# A minibinder at the surface of a Kordiimonas SRPBCC protein

The target is an SRPBCC family protein from Kordiimonas, or possibly one domain of it.

Target sequence: MTINQSYAQALAPDTIEIKRLFPGAKERVWSYVTEGAKRAKWLAGGDDIPQTPGEQFTLIFRHSTLSDVEEKTPEQYKASDTPEGIQGECRLEAIDPPNSLTFTWDETDGDASEVTFTLTQDGDKTLLTLTHRKLRNAEEMLGVSGGWHTHLDIMVDVLEGRPPRGFWTTHSVLDKEYRKRLKLN

Starting minibinder, 91 residues: GLYALPVHKEDQIQRVRLNPDSPAGRRFLAWLDRLGEILGLRVRVTRVSESTVVLAFRPRPRSREERERVERNPPPRFDPEDPVEFIEMPF

Modelled complex:
């Protein structure tokens, strides 16, 4: 099993980690995380990541735009599937370009969960390590595991120069798989 | 009718299609705040667009006086004119 086939792992009851290996230098991968236009190809558009800890920024999610694959949005998620997209508010906590950044997820106060991207150069490739910590319960653990896995697989497609896989179809399979792995009832 | 809040899920985030400045939006948020008093929850509201808010539910401590006040004067039932649409995100 390669790094890019790996599943998110629970490092603690409130923390998941997932790793992906990308072609190219850290600076290229960094631009796909920090620039809204490039990030929109695999995760969410909206603002460029700010440079000063404490600043807030907006992500804009439009999952049906991540590929040209014909698929149906599951009924459970239909309300999120709009042309305008769904906005999430974040706060930058720390940044060390082009190596790492930490920001609050979908926002707000000091109790928010936090996402860290860490980039390590590995020869002519870049290892991205994502951690998402301060998750509140098993349902959040499940949701972010399937979500990040799907988004990062699409990011691999984009950075490898392949047509991206469909978000909804991929997510549906992974959500089912993570329910088995996390043994949620 | 009353919405069934996910009262069995502590420390969660909900996204709601709601204009918080509309009369219906204000009524819903006021009801939600009163429900939080009953349940011992703090509800933080963040507006993310003209028609969408994010609700964060957090446990909060309640004083004995606060608990006794709520028991003496429970909040009225809420019956909104329009159902509130929860927006579930895959991520």
């Amino acid at each position: 099993m390669t790094i890019n086939q790996s599943y998110a792992q629970a490092l603690a009851p409130d923390t998941i980690e997932i790793k992906r290996l990308f072609p190219g230098a850290k600076e290229r991968v960094w631009s796909y995380v920090t620039e809204g236009a490039k990030r929109a190809k695999w995760l969410a558009g909206g603002d460029d990541i700010p440079q000063t800890p404490g600043e807030q920024f907006t992500l804009i999610f439009r999952h049906s735009t991540l590929s040209d694959v014909e698929e149906k949005t599951p009924e459970q998620y239909k309300a999120s599937d709009t042309p305008e997209g769904i906005q999430g508010e974040c706060r930058l906590e720390a940044i060390d370009p082009p190596n790492s950044l930490t920001f609050t997820w979908d926002e707000t106060d000091g109790d928010a969960s936090e996402v860290t991207f860490t980039l390590t150069q590995d020869g002519d490739k870049t290892l991205l390590t994502l951690t998402h910590r301060k998750l509140r319960n098993a349902e959040e653990m499940l949701g972010v595991s399937g979500g990040w896995h799907t988004h990062l697989d699409i990011m691999v497609d984009v950075l490898e120069g392949r047509p991206p896989r469909g978000f909804w179809t991929t997510h549906s399979v992974l959500d089912k798989e993570y329910r088995k792995r996390l043994k949620l009832n | 009718g009353l919405y069934a809040l996910p009262v069995h899920k502590e420390d969660q985030i909900q996204r709601v299609r709601l204009n918080p400045d509309s009369p219906a939006g204000r009524r819903f948020l006021a009801w939600l705040d009163r429900l939080g008093e009953i349940l011992g929850l703090r509800v933080r509201v963040t507006r993310v667009s003209e028609s969408t808010v994010v609700l964060a539910f957090r446990p909060r401590p309640r004083s004995r006086e606060e608990r006794e006040r709520v028991e003496r004067n429970p909040p009225p039932r809420f019956d909104p004119e329009d159902p509130v649409e929860f927006i579930e995100m895959p991520f």

The site examined here combines helices bearing His63, Tyr77, His151 and Trp168, strands bearing Phe61 and Ile86, and loops bearing Trp105, Asp106 and Arg136. All structures and outcomes below came from computational prediction, without experimental confirmation.

Every change was made in the binder, and each variant was compared with the reference, the best design up to that point. The first reference was the starting design, which could not be placed confidently on the target.

## Variant 1

Thr46→Ile, Glu88→Arg and Phe91→Val together underperformed in silico. They made a position in the binder's second strand more hydrophobic, reversed a loop charge and shrank the terminal side chain. Neither design had a reliable pose, so contacts could not explain the decline.

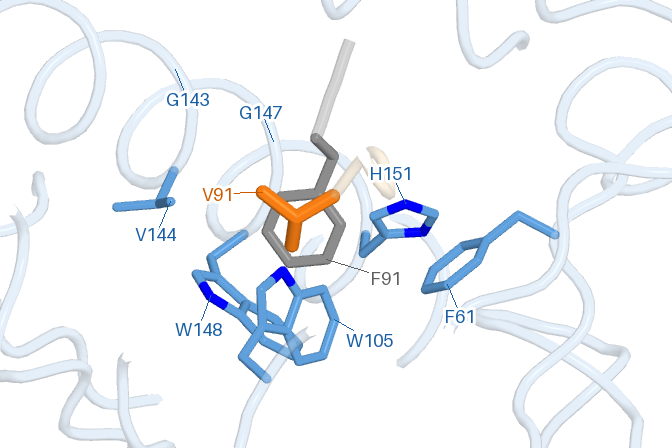
Phe91→Val, with the old side chain in gray, the new one in orange and target residues, including Trp105, Val144 and Trp148, in blue. These views use one predicted model apiece and draw its polar contacts as dashes; a bond that most other predictions lack is treated as absent in the text.

## Variant 2

With Arg17→His, Met89→Leu and Phe91→Tyr, predicted affinity decreased. The first strand lost a positive charge, while the C-terminal loop gained a branched side chain and a hydroxyl. Placement remained uncertain, and no single change could be blamed.

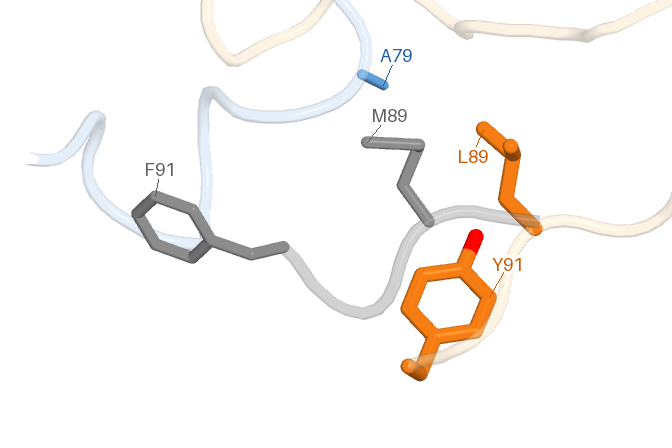
Phe91→Tyr and Met89→Leu near target Ala79, with the old binder overlaid on the new pose.

## Variant 3

Glu88→Arg alone was predicted to be damaging. Reversing this loop charge was unfavorable in the starting background, although without a trustworthy pose the effect could not be traced to a target residue.

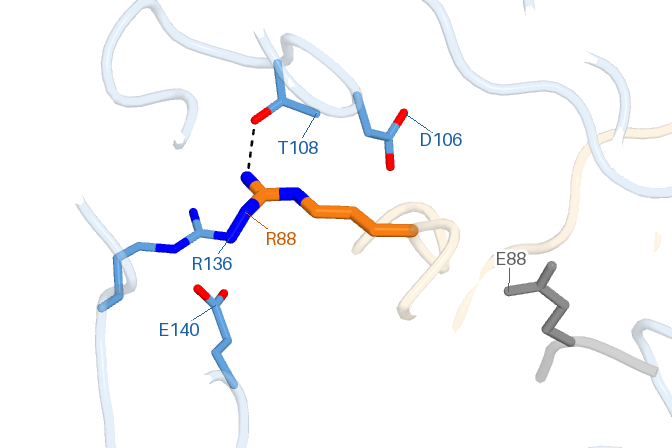
Glu88→Arg near target Asp106, Arg136 and Glu140, with the old binder overlaid on the new pose.

## Variant 4

The combination of Glu10→Ala, Ser49→Thr and Arg58→Ala also underperformed in silico. It removed two loop charges and added a methyl group in the second strand. The binding mode stayed unresolved, and the starting design remained the reference.

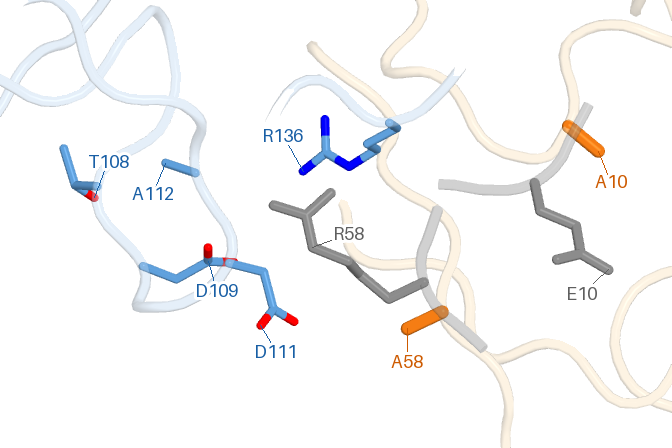
Arg58→Ala and Glu10→Ala, with target Asp109, Asp111 and Arg136.

## Variant 5

Pro59→Ile outperformed the reference in silico by a wide margin and was carried forward. The binder now had a confident pose, yet Ile59 made no consistent contact with the target. Proline restricts the backbone and lacks an amide hydrogen, so replacing it may have let this loop adopt a more suitable shape.

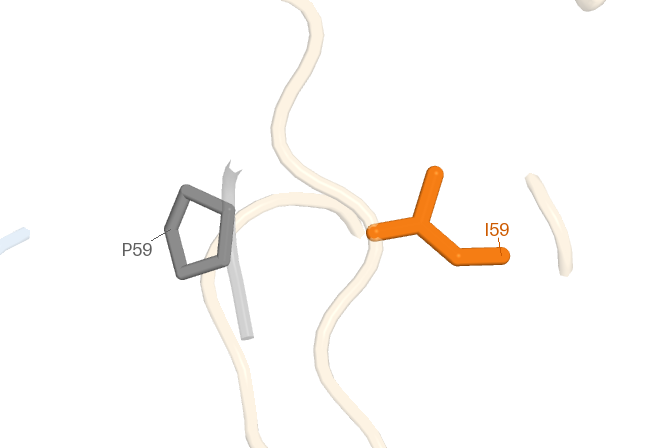
Pro59→Ile, with the old binder overlaid on the new pose and no target residue close enough to draw.

## Variant 6

Asp11→Tyr was predicted to be tolerated, with no clear gain, and was not kept. Both loop residues rested against target Arg136, but the backbone hydrogen bond to target Asn137 disappeared, as did the one from binder Phe91 to target His63. Binder Arg58 left Arg136 for hydrogen bonds with target Asp106 and Thr108 and a salt bridge with Asp109, perhaps offsetting the losses.

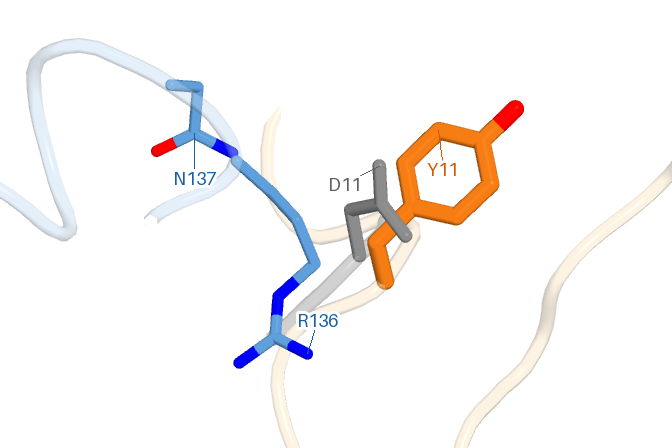
Asp11→Tyr beside target Arg136 and Asn137.

## Variant 7

Gln12→Val left predicted affinity essentially unchanged, and the reference stood. The loop glutamine had only grazed target Asn137 and Glu139, and valine brushed Asn137 alone. Binder Asp11 lost its backbone hydrogen bond to Asn137 and binder Arg58 its packing against target Arg136, apparently at little cost.

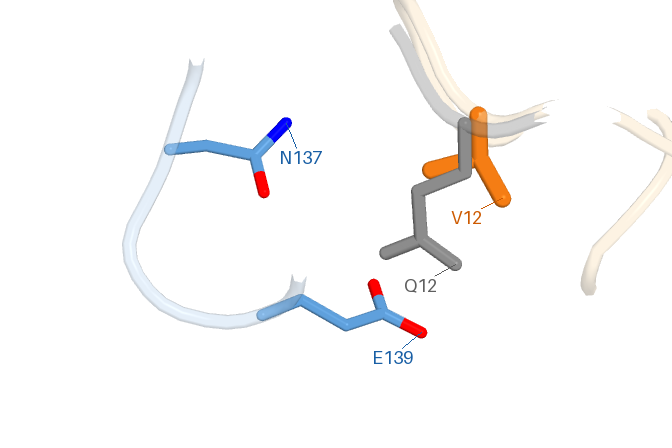
Gln12→Val beside target Asn137 and Glu139.

## Variant 8

Glu10→Asp, Arg17→Glu and Phe91→Tyr together were predicted to be severely damaging, and the pose became unreliable. Glu10 had been peripheral, but Arg17 had hydrogen-bonded to the backbone of target Ala79, and Phe91 had lain against target Trp105, His132, Gly143 and Val144. Glutamate cannot replace arginine as a hydrogen-bond donor, and a hydroxyl may have suited that largely nonpolar pocket poorly. Either could have contributed.

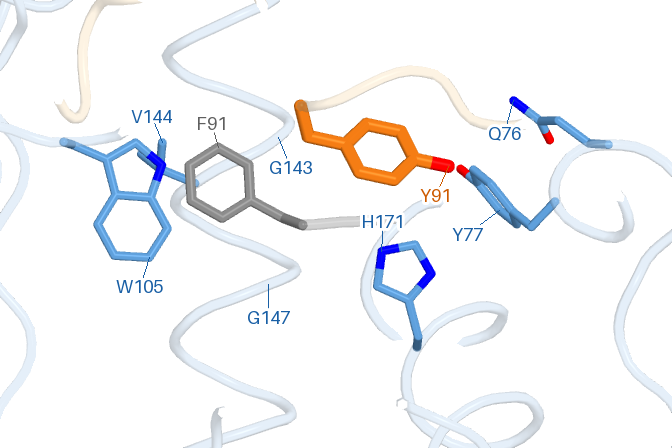
Phe91→Tyr among target Trp105, Gly143 and Val144, with the variant overlaid on the earlier pose.

## Variant 9

Ile13→Ser, Met89→Phe and Phe91→Ile were jointly predicted to be neutral and were not retained. Ser13 gave up isoleucine's packing against target Asp106 and Thr108. Phe89 kept methionine's contacts with target Phe61 and Ile86 and added His63 and Ser80. Ile91 still met target Trp105 and hydrogen-bonded through its backbone to His151, but lost its other contacts. Gains and losses may have canceled.

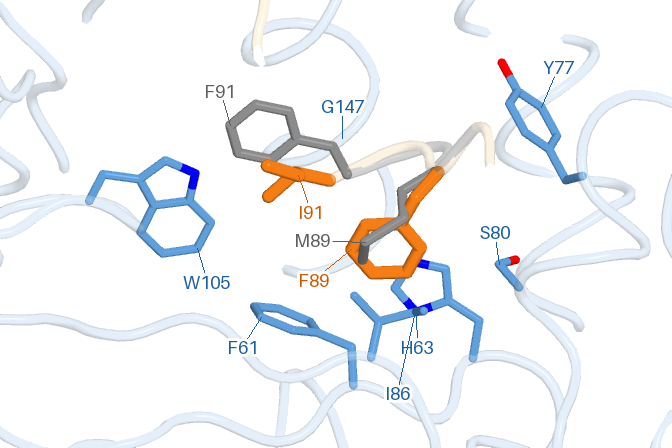
Phe91→Ile and Met89→Phe, with target Phe61, His63, Ile86 and Trp105.

## Variant 10

With Phe86→Leu, Glu88→Arg and Phe91→Ile, predicted affinity increased, and this variant became the reference. Leu86, like phenylalanine, scarcely reached target Ala79. Arg88 lost glutamate's contacts with target Gln76 but still lay against Tyr77. Ile91 preserved the backbone hydrogen bonds to target His63 and His151 and the packing with Trp105 and Val144, while exchanging His132 and Gly143 for Gly147 and Trp148. Binder Arg58 also gained a salt bridge to target Glu107.

A branched aliphatic side chain may have fitted the pocket well, but no change could take sole credit. Glu88→Arg had been unfavorable alone in the starting design, a reminder that an outcome need not transfer between backgrounds.

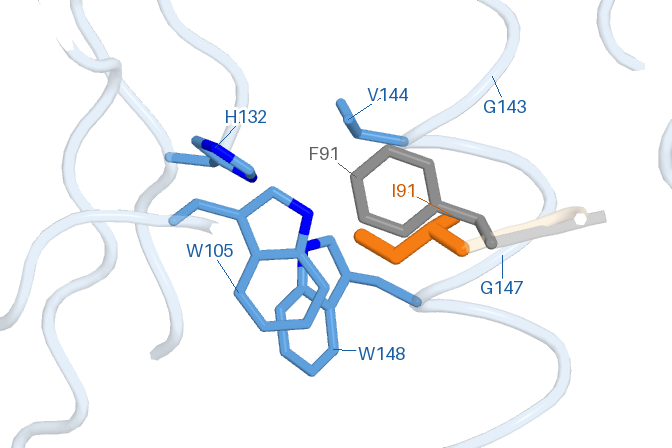
Phe91→Ile among target Trp105, Val144, Gly147 and Trp148.

## Variant 11

Arg17→Ser, Arg44→Lys and Met89→Asp underperformed badly in silico, leaving no dependable pose. Arg17 had reached the backbone of target Ala79, while Arg44, in the second strand, had formed a salt bridge and a hydrogen bond with target Asp106. Serine is much shorter, and lysine offers fewer hydrogen-bond donors. Aspartate also introduced a charge where Met89 had nestled against target Phe61 and Ile86. All three were plausible causes.

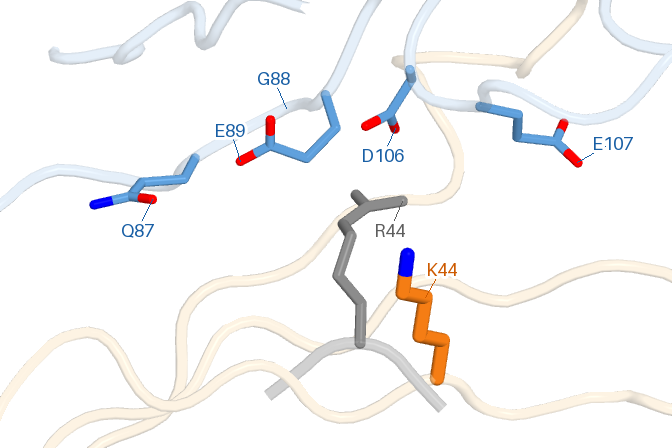
Arg44→Lys near target Glu89, Asp106 and Glu107, with the variant overlaid on the earlier pose.

## Variant 12

Arg17→Tyr alone caused a large decrease in predicted affinity. Tyrosine leaned on target Ala79 but did not reproduce arginine's hydrogen bond to its backbone, and binder Thr46 lost contact with target Gln87. This suggested that the position needed a long, flexible donor, for which aromatic packing was a poor substitute.

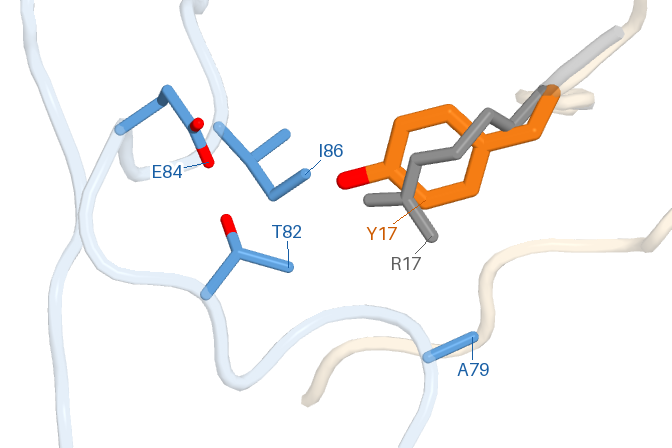
Arg17→Tyr near target Ala79, Thr82, Glu84 and Ile86.

## Variant 13

Gln12→Gly, Ile13→Ser and Glu65→Asp were together predicted to be strongly damaging. Glycine removed the hydrogen bond that Gln12 made to target Glu139 in this reference, and serine weakened the packing against target Glu107. Binder Asp11 also lost its salt bridge to target Arg136. Position 65, in the second helix, had no lasting target contact in either form. Since Ser13 had appeared in a tolerated variant, added flexibility from glycine was a possible, though unisolated, cause.

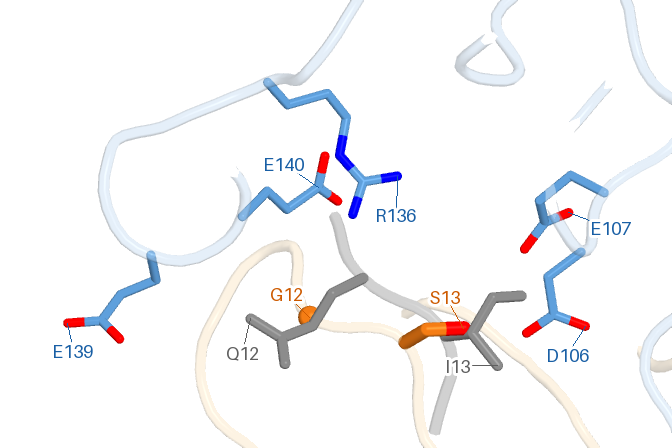
Ile13→Ser and Gln12→Gly, with target Asp106, Glu107, Arg136 and Glu139.

## Variant 14

Pro90→Met fell far short of the reference in silico. Methionine retained proline's contacts with target Tyr77, Phe167, Trp168 and His171, but lost His63. Proline's compact ring probably suited this aromatic cluster and held the binder's C-terminal loop in shape, which a flexible side chain could not do.

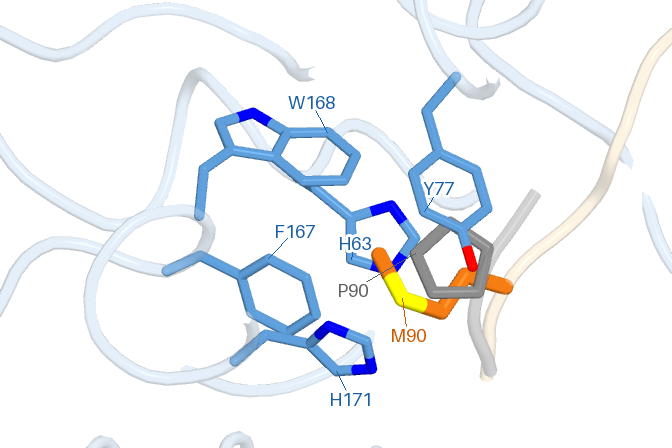
Pro90→Met amid target His63, Tyr77, Phe167, Trp168 and His171.

## Variant 15

Arg88→Phe was predicted to be tolerated but did not displace the reference. Both side chains lay against target Tyr77, suggesting that this contact did not require a positive charge. Elsewhere, binder Arg62 gained a salt bridge to target Asp111, without evident net benefit.

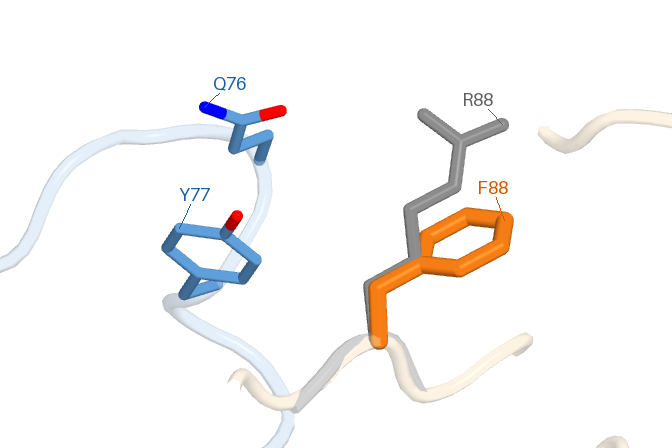
Arg88→Phe beside target Gln76 and Tyr77.

## Variant 16

After Ile13→Arg, Val48→Lys and Ile87→Asn, predicted affinity dropped sharply and the binder could no longer be placed with confidence. Ile13 had packed against target Glu107, Val48 against Glu84, and Ile87 against Ala79, Ser80 and Ile86. Placing positive charges near glutamates did not rescue the variant, perhaps because those contacts had relied on nonpolar packing. The individual effects were not separated.

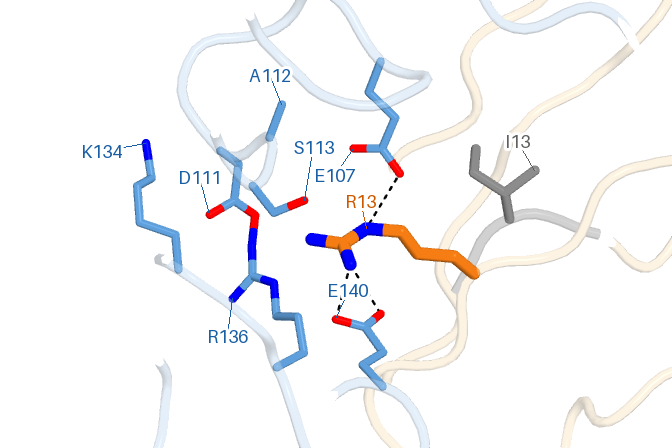
Ile13→Arg near target Glu107, Asp111, Lys134 and Arg136.

## Variant 17

Ile13→Val, Arg88→Phe and Ile91→Leu performed on a par with the reference in silico and were not adopted. Val13 still met target Glu107, and Phe88 still met Tyr77. Leu91 reproduced isoleucine's pocket contacts and backbone hydrogen bonds, consistent with their similar size and chemistry. Binder Arg60 approached the like-charged target Arg136 with no apparent overall penalty.

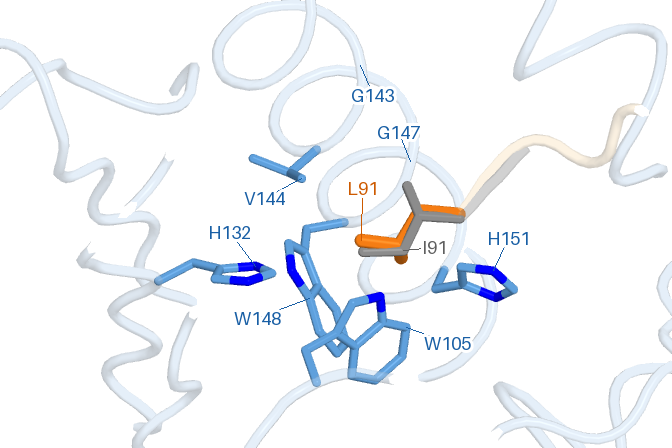
Ile91→Leu among target Trp105, Val144, Trp148 and His151.

## Variant 18

Arg42→Glu was predicted to be highly damaging, although neither loop residue contacted the target consistently. Binder Asp11 lost its packing and salt bridge with target Arg136, and binder Arg15 lost its hydrogen bond to the backbone of target Gln87. The charge reversal may have disturbed the binder's conformation or weakened its attraction to the acidic target surface, but direct contacts did not explain it.

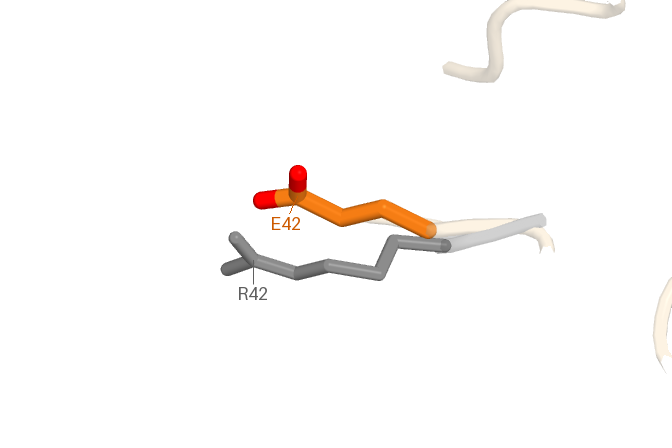
Arg42→Glu, with the old binder overlaid on the new pose and no target residue close enough to draw.

## The resulting design

Variant 10 was the best overall, carrying Pro59→Ile, Phe86→Leu, Glu88→Arg and Phe91→Ile. It far outperformed the starting design in silico, and its interface was predicted with confidence.

Final sequence: GLYALPVHKEDQIQRVRLNPDSPAGRRFLAWLDRLGEILGLRVRVTRVSESTVVLAFRIRPRSREERERVERNPPPRFDPEDPVELIRMPI

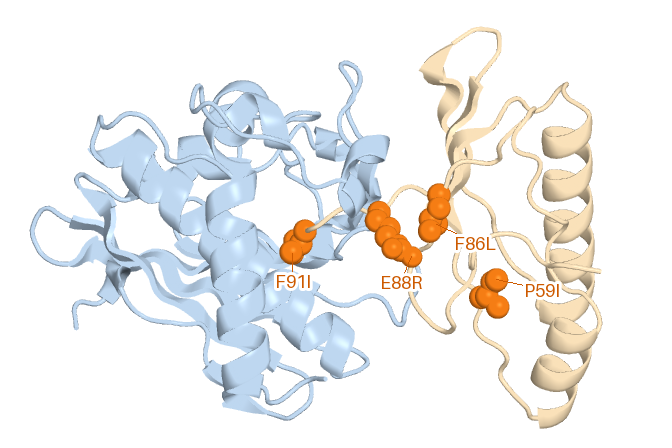
The final complex, with the target in pale blue, the binder in pale orange and the side chains that differ from the start as orange spheres.

## What the target asks of a binder

The predictions favored a largely hydrophobic C-terminal loop. Binder Ile87 and Met89 covered the surface around target Ile86, and Pro90 sat in the aromatic cluster around target Trp168. Isoleucine or leucine at binder position 91 occupied the pocket by target Trp105 and Trp148, with backbone hydrogen bonds to His63 and His151. Position 88 accepted arginine or phenylalanine against target Tyr77.

Binder arginines supplied much of the polar interface: Arg17 reached the backbone of target Ala79, Arg15 and Arg44 paired with Asp106, and Arg58 and Arg60 engaged the acidic stretch from Glu107 to Asp111. Binder Asp11 and Gln12 added links to target Arg136 and Glu139. Away from direct contact, the predictions favored isoleucine over proline at binder position 59 and arginine over glutamate at 42.

The clearest single changes to avoid were Arg17→Tyr, Pro90→Met and Arg42→Glu. Polar side chains at binder positions 87 and 89, tyrosine at 91 and glycine at 12 also warranted caution, although they appeared only in combination with other changes.